Substitutions in a nanobody against phosphoribosyl-AMP cyclohydrolase

This site on phosphoribosyl-AMP cyclohydrolase posed a mixed chemical problem. Small hydrophobic side chains lay among lysines and glutamates, across a helix and neighboring strands, so a binder had to cover nonpolar surface while accommodating charges of both signs. All structures here were predicted, and every effect on binding was assessed from those models rather than measured.

Target sequence: MFCNLSPMIDFDALKSEKGLILAVVQDQLSREVLMCAYMNREALEKTVETGITHFWSRSRQQLWKKGETSGHVQKVKEIRVDCDMDSLLLLVEQVGGACHMGYRSCFYRNLEGEVVGEKVFEPDEVYKS

Starting nanobody (VHH), numbered sequentially along the chain: EVQLVESGGGTVQPGGSLRLSCEVSGTTVSDVLVGWDRQAPGKQRELVATIPRDGGIYYADSVKGRFAISRDKDKNTVYLEMNNLKPEDTAVYYCDVSWFNPRTGRFIESWGQGTQVTVSS

Folding the sequences together gives this model.
Amino acid sequence: MFCNLSPMIDFDALKSEKGLILAVVQDQLSREVLMCAYMNREALEKTVETGITHFWSRSRQQLWKKGETSGHVQKVKEIRVDCDMDSLLLLVEQVGGACHMGYRSCFYRNLEGEVVGEKVFEPDEVYKS
Amino acid sequence: EVQLVESGGGTVQPGGSLRLSCEVSGTTVSDVLVGWDRQAPGKQRELVATIPRDGGIYYADSVKGRFAISRDKDKNTVYLEMNNLKPEDTAVYYCDVSWFNPRTGRFIESWGQGTQVTVSS
């Protein structure tokens, strides 16, 4: 039996704020938190439709497909909602690194500013104009 | 029941080419997410390429520019064209299909038995 290939995500059941909900992205194997970003309805619908994380850029006012330029996409394995219905947890398979600075996780520094995260690529080798 | 049958693997020299095929039954390739994963000995399975329903195409960094994924709705088949093969491409290649289950929040996946690709050095 196959599930509906046009999945129904009820964004209206979520407690968004000005049309945005926070998404926490976690590595599905290591359980490392990779990043946080905001989603609007379109970003969530595209994420479910494509299986690749999409977010909403507040500064650019546009949809953001994670890894579109670098190829460091996040293949979604599972989506959960928190108990208050106001944030999402995305369990993903992360290609390469989530951080544009070359780290596996965007949370690569402690509060003293020391690098504690794993560097997995060199940005100059991946990001070209 | 979804069934996938991979074929087209084999042994090639470095720089060679292969075309993998994946015949799908029990669903339509345009209705699901399709892709290829691979697993080398002693390594975790990794994503190689995927086609979401919207037609975007994503590749792992290690194969970008050398591999091409496609699907043929009439034959209900997914392909992986592999060019300029390298010894590090040696692995069992698995075709997969997946779809979102909104009740569980999970992407459900099905795979075939895989096809061996060996690039001799």

In the starting model, the binder's CDR3 ran along a target strand, with G105 and F107 forming backbone hydrogen bonds to target I79 and K77. Binder F100 and F107 rested on hydrophobic residues including target V48, while binder D96, R106 and E109 formed salt bridges. From CDR1 and CDR2, L33 and P52 met target T50. This design was the initial baseline.

Step 1, Y58->W/F107->N, ranked far worse than the baseline and was dropped. Binder Y58 had lain against target I52, K65 and V73, and binder F107 against target V48, G51, V76 and K77. The variant could not be placed reliably on the target. Trading a phenyl ring for a small polar amide plausibly cost packing, but the bulkier tryptophan may also have contributed.

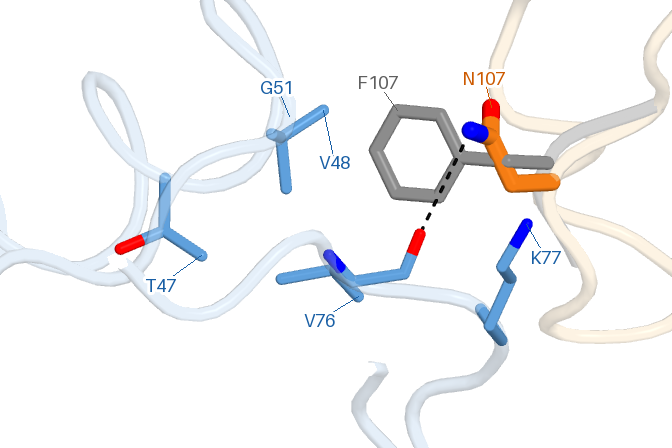
F107->N near target V48, G51, V76 and K77, with the old side chain gray, the new one orange and target residues blue. The close-ups each come from a single predicted structure, whose polar contacts are dashed; the text counts only contacts that most of the models share.

Step 2, L33->F, was predicted to be harmless but offered no gain, so leucine stayed. The ring extended this CDR1 residue's contact from target T50 to V48 and E49 as well. Covering more of the helix was apparently not enough.

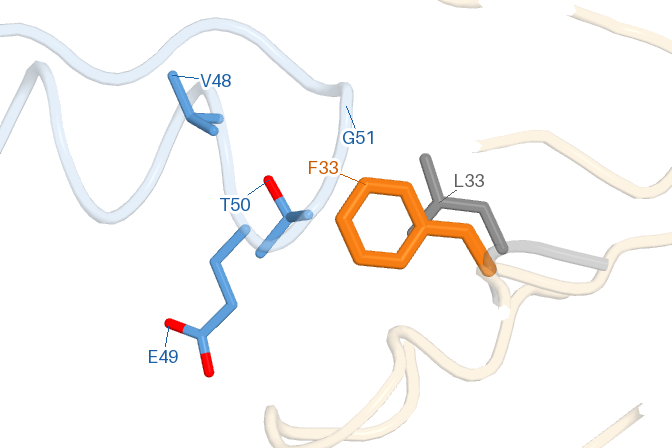
L33->F beside target V48, E49, T50 and G51.

Step 3, G56->S, ranked higher and became the baseline. The CDR2 glycine had no stable partner, and serine only grazed target K65. Nearby, binder D54 gained a salt bridge to that lysine, and binder L33 moved from target T50 to G51 and K75. The benefit may have been indirect, with serine restricting a flexible loop.

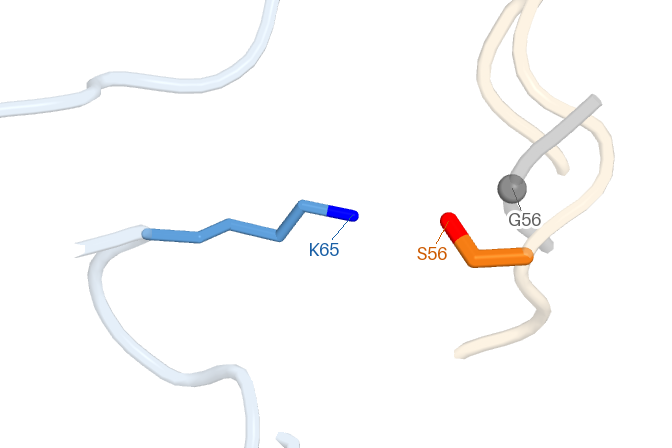
G56->S beside target K65.

In step 4, P52->E/R53->S underperformed in silico and was not kept. In CDR2, glutamate retained proline's contact with target I52, added T50 and paired with K65, while serine, like the arginine before it, made only glancing contact. Binder D54 lost its hold on target T50 and K65, so the new salt bridge may merely have displaced an existing one.

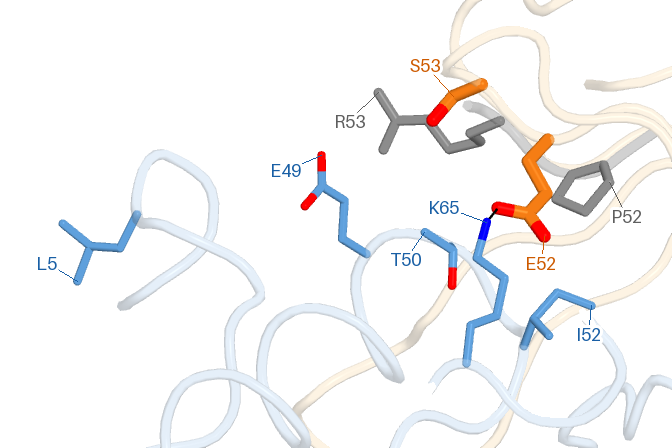
P52->E/R53->S with target E49, T50, I52 and K65.

Step 5, L33->I/D96->E, was expected to give a stronger binder, and both substitutions were carried forward. The pose shifted, and isoleucine lay on target E49 and T50, where leucine had met G51 and K75. In CDR3, glutamate preserved the salt bridge to target K75. Binder D37 also paired with that lysine and escaped the like charge of target E93. Binder D54 paired with target K46, though it came close to target E49. Better overall charge matching may explain the gain, which could not be assigned to either substitution alone.

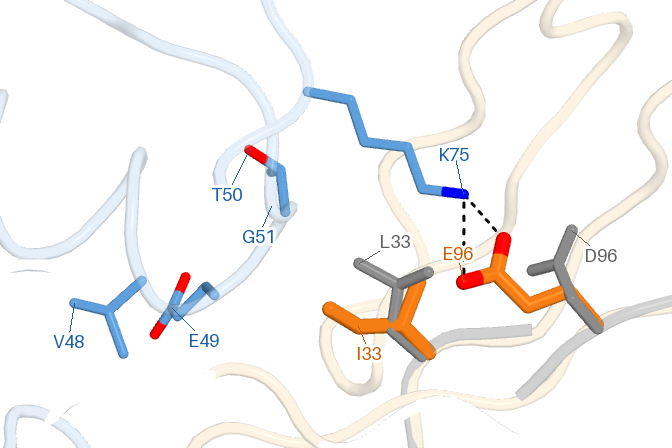
L33->I/D96->E with target E49, T50, G51 and K75, the old binder superimposed on the new pose.

Step 6, P52->Y, ranked far lower, leaving the baseline unchanged. Tyrosine sat against target T50 just as proline had, so the contacts did not explain the drop. A large ring may have been hard to accommodate between CDR2 and the helix.

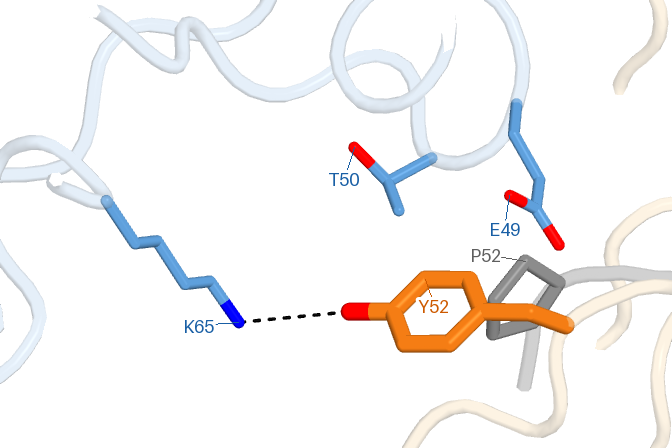
P52->Y near target E49, T50 and K65.

Step 7, I33->L/P52->K, was predicted to be very harmful and was discarded. Leucine kept isoleucine's contacts with target E49 and T50. Lysine still met target T50 but brought a positive charge near target K46, which lost its salt bridge to binder D54. Repulsion was a plausible cause, although the lysine was not tested alone.

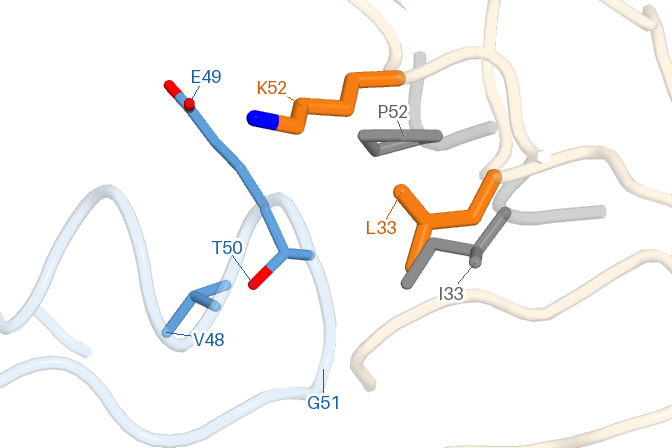
I33->L/P52->K beside target V48, E49, T50 and G51.

In step 8, Y58->G/E96->K ranked worse and was set aside. Glycine removed the CDR2 ring that had rested on target V73. Lysine reversed the charge that had paired with target K75 and found no lasting contact, and binder D37 and E109 lost their bridges to K75 too. The missing ring, the charge reversal or both could have been responsible.

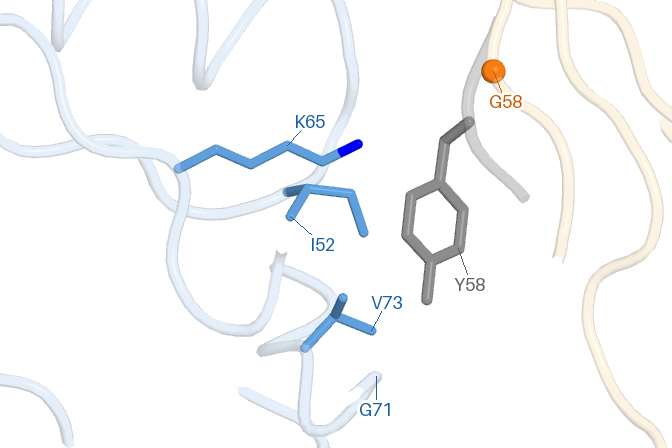
Y58->G with target I52, K65, G71 and V73.

Step 9, R53->Q, ranked level with the baseline, which was retained. Arginine had leaned on target N4 and hydrogen-bonded to its backbone, whereas glutamine only brushed target E49. The bridge from binder D37 to target K75 also disappeared. These interactions seemed to matter little in this pose.

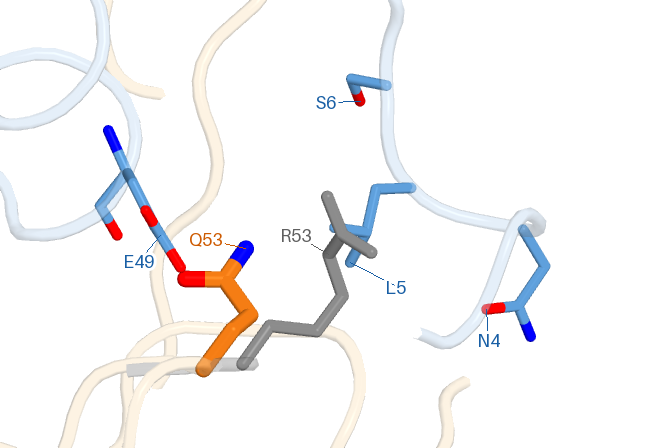
R53->Q near target N4, L5, S6 and E49.

Step 10, S56->Q/F100->Y, was expected to yield a weaker binder and was not adopted. Glutamine lost serine's faint contact with target T50, and binder D54 parted from target K46. Tyrosine covered target V48 and I79 as phenylalanine had. Its hydroxyl may have been poorly suited to those nonpolar neighbors, but that effect could not be separated from the CDR2 change.

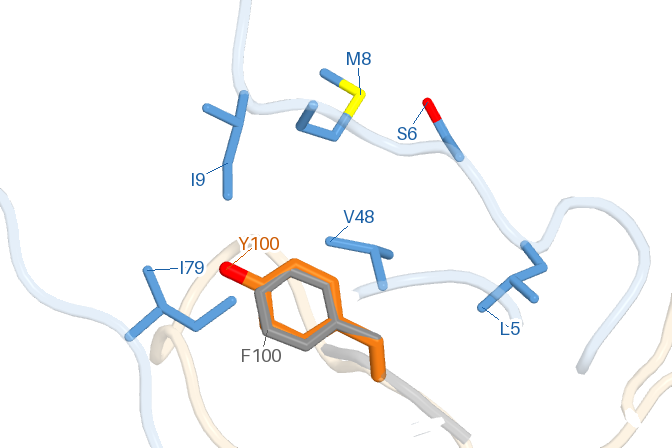
F100->Y among target M8, I9, V48 and I79.

Step 11, V32->Y/G105->L, underperformed in silico, and the baseline stood. Binder position 32 had no persistent target contact with either side chain. Leucine kept glycine's backbone hydrogen bond to target I79 and added packing against I9 and I79, but the pose shifted and binder E109 lost its bridge to target K75. Extra bulk may have disturbed the fit despite the added hydrophobic contact.

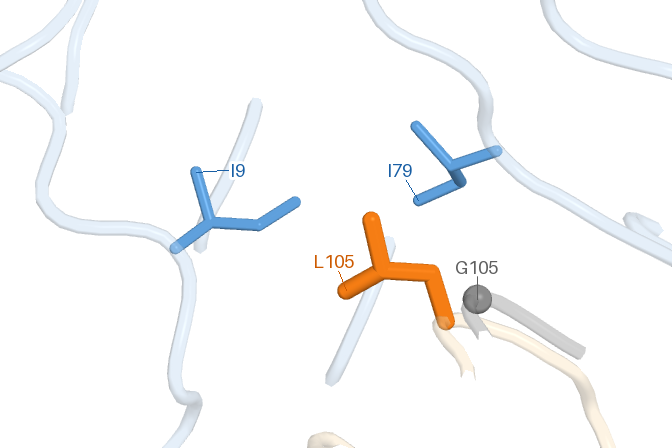
G105->L beside target I9 and I79.

In step 12, F100->G/F107->I ranked far worse and was rejected. Glycine gave up the ring's packing on target V48 and I79, leaving only a light touch on V48. Isoleucine still met target V76 and K77, but lost V48, G51 and the backbone hydrogen bond to K77. The binder adopted a different pose, suggesting that these rings together had anchored CDR3.

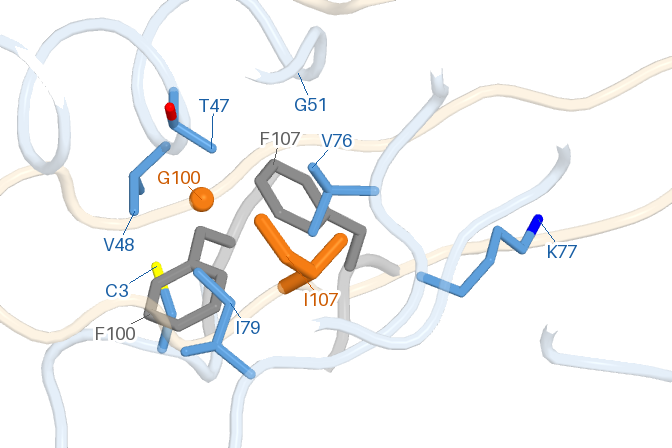
F100->G/F107->I with target V48, G51, V76, K77 and I79.

Step 13, F107->V, ranked lower, so phenylalanine remained. Valine preserved the packing on target V76 and K77 and the backbone hydrogen bond, but no longer reached target V48 and G51. Binder E109 also lost its bridge to target K75. This single substitution suggested that the position needed enough size to span strand and helix, as well as hydrophobicity.

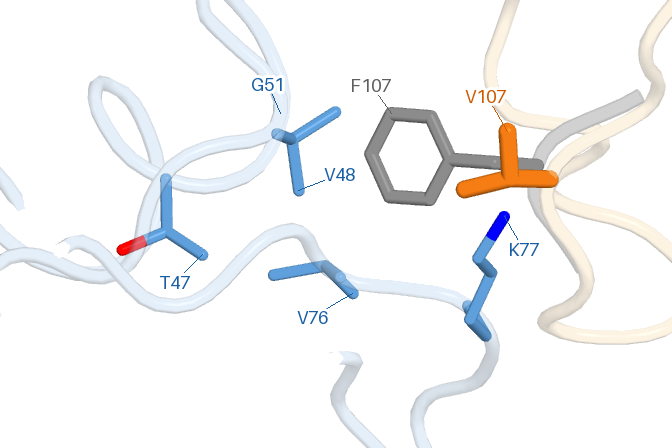
F107->V near target V48, G51, V76 and K77.

Step 14, D54->G/E109->N, was predicted to be harmful and was left behind. In CDR2, glycine ended the salt bridge to target K46, although it also removed a like charge near target E49. In CDR3, asparagine only skimmed target K77, where glutamate had paired with K75 and K77. At least one of these acids probably helped by complementing the target's lysines.

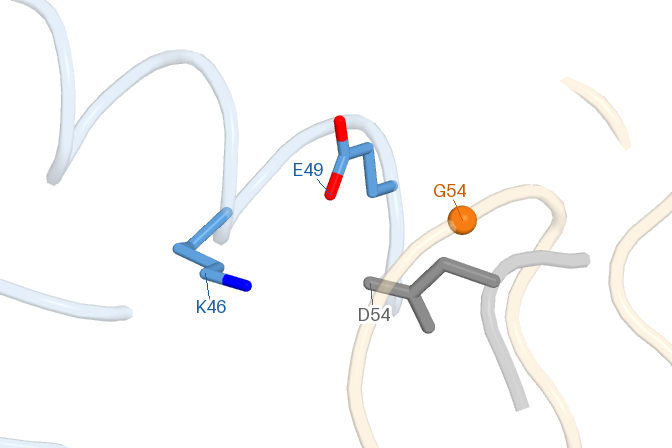
D54->G beside target K46 and E49.

Step 15, P52->D, ranked worse and was not retained. Aspartate maintained the contact with target T50, while binder W99 lost its packing on target F2. The local contacts gave no clear reason, though placing a carboxylate against the helix may have carried a desolvation cost.

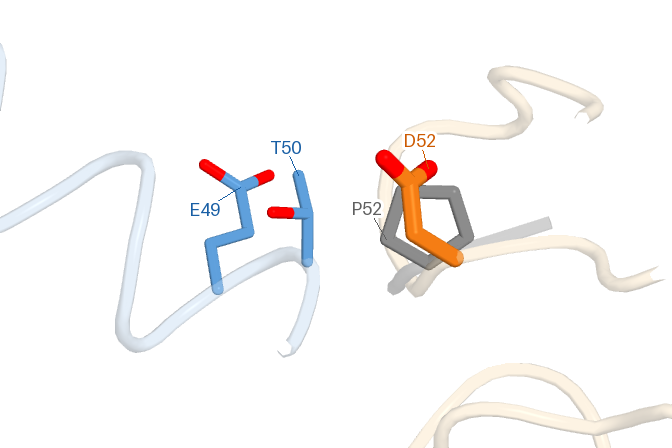
P52->D beside target E49 and T50.

Step 16, P52->G/E96->N, outperformed the baseline in silico and replaced it. Both positions made less contact: glycine scarcely met target E49 and T50, and asparagine only grazed target K75, which lost its salt bridges to binder positions 37, 96 and 109. However, binder R53 now lay against target E49, forming a salt bridge and a backbone-to-backbone hydrogen bond, and binder D54 was no longer close to that acid. Glycine may have let CDR2 settle onto the helix, consistent with the poorer ranks of all variants with larger replacements there. Its contribution was not isolated from that of asparagine.

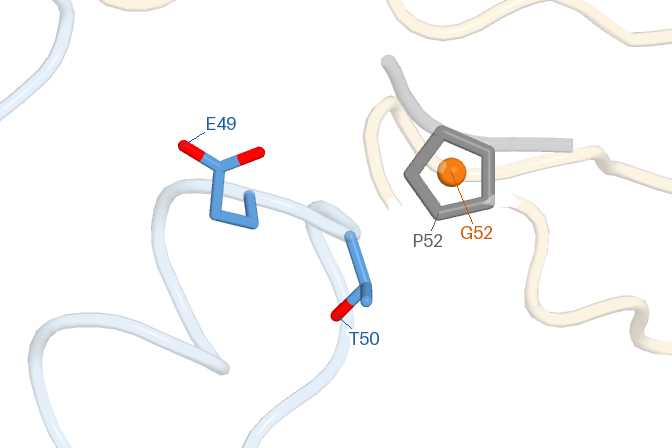
P52->G beside target E49 and T50.

Step 17, G26->F, ranked about the same and was not carried forward. The CDR1 glycine had made no consistent contact, and the new ring only brushed target F2, probably too peripheral a touch to matter.

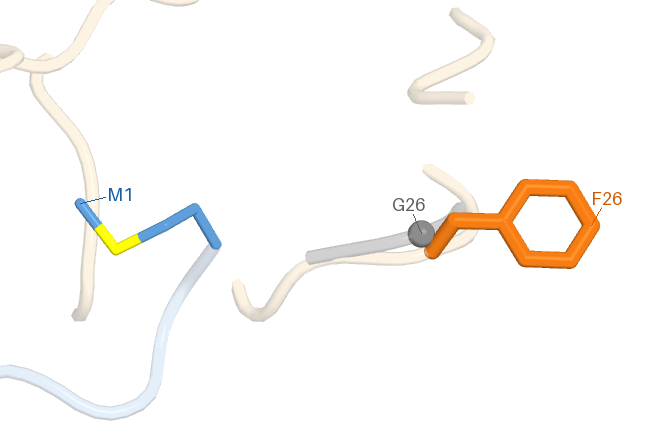
G26->F near target M1.

The best design was therefore that of step 16, which differed from the start by L33->I/P52->G/G56->S/D96->N. It ranked far higher than the starting nanobody, and its interface was predicted with confidence.

Its sequence was: EVQLVESGGGTVQPGGSLRLSCEVSGTTVSDVIVGWDRQAPGKQRELVATIGRDGSIYYADSVKGRFAISRDKDKNTVYLEMNNLKPEDTAVYYCNVSWFNPRTGRFIESWGQGTQVTVSS

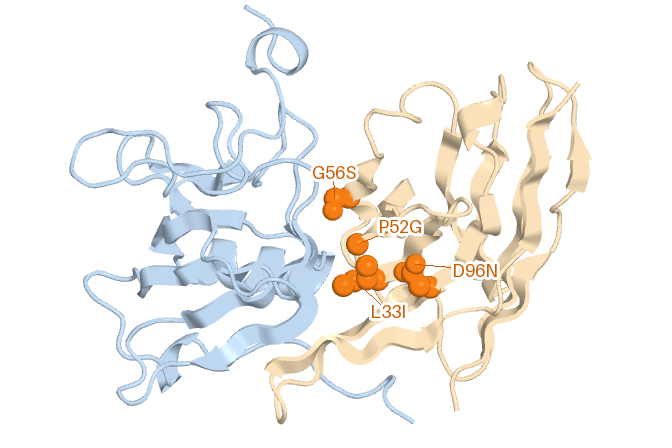
The whole final complex, with the target pale blue, the binder pale orange and side chains that differ from the start as orange spheres.

Overall, the predictions favored a CDR3 anchored by phenylalanines, with binder F100 on target P7, I9, V48 and I79, and binder F107 spanning target V48, G51, V76 and K77. Backbone hydrogen bonds from binder G105 and F107 tied the loop to the strand. Binder I33 supplied aliphatic packing on the helix, and binder Y58 laid an aromatic ring over target I52, G71 and V73. Around this core, the preferred design matched charges, pairing binder R53, D54, R106 and E109 with target E49, K46, E78 and K77, respectively. Salt bridges to target K75 were dispensable when the binder combined glycine at 52 with a neutral asparagine at 96. The models disfavored bulky or charged residues at binder position 52 and smaller side chains at 107. On the less direct evidence of paired substitutions, they also argued against removing the rings at 58 or 100, adding a hydroxyl at 100, placing lysine at 96, enlarging 105, or losing the acids at 54 and 109.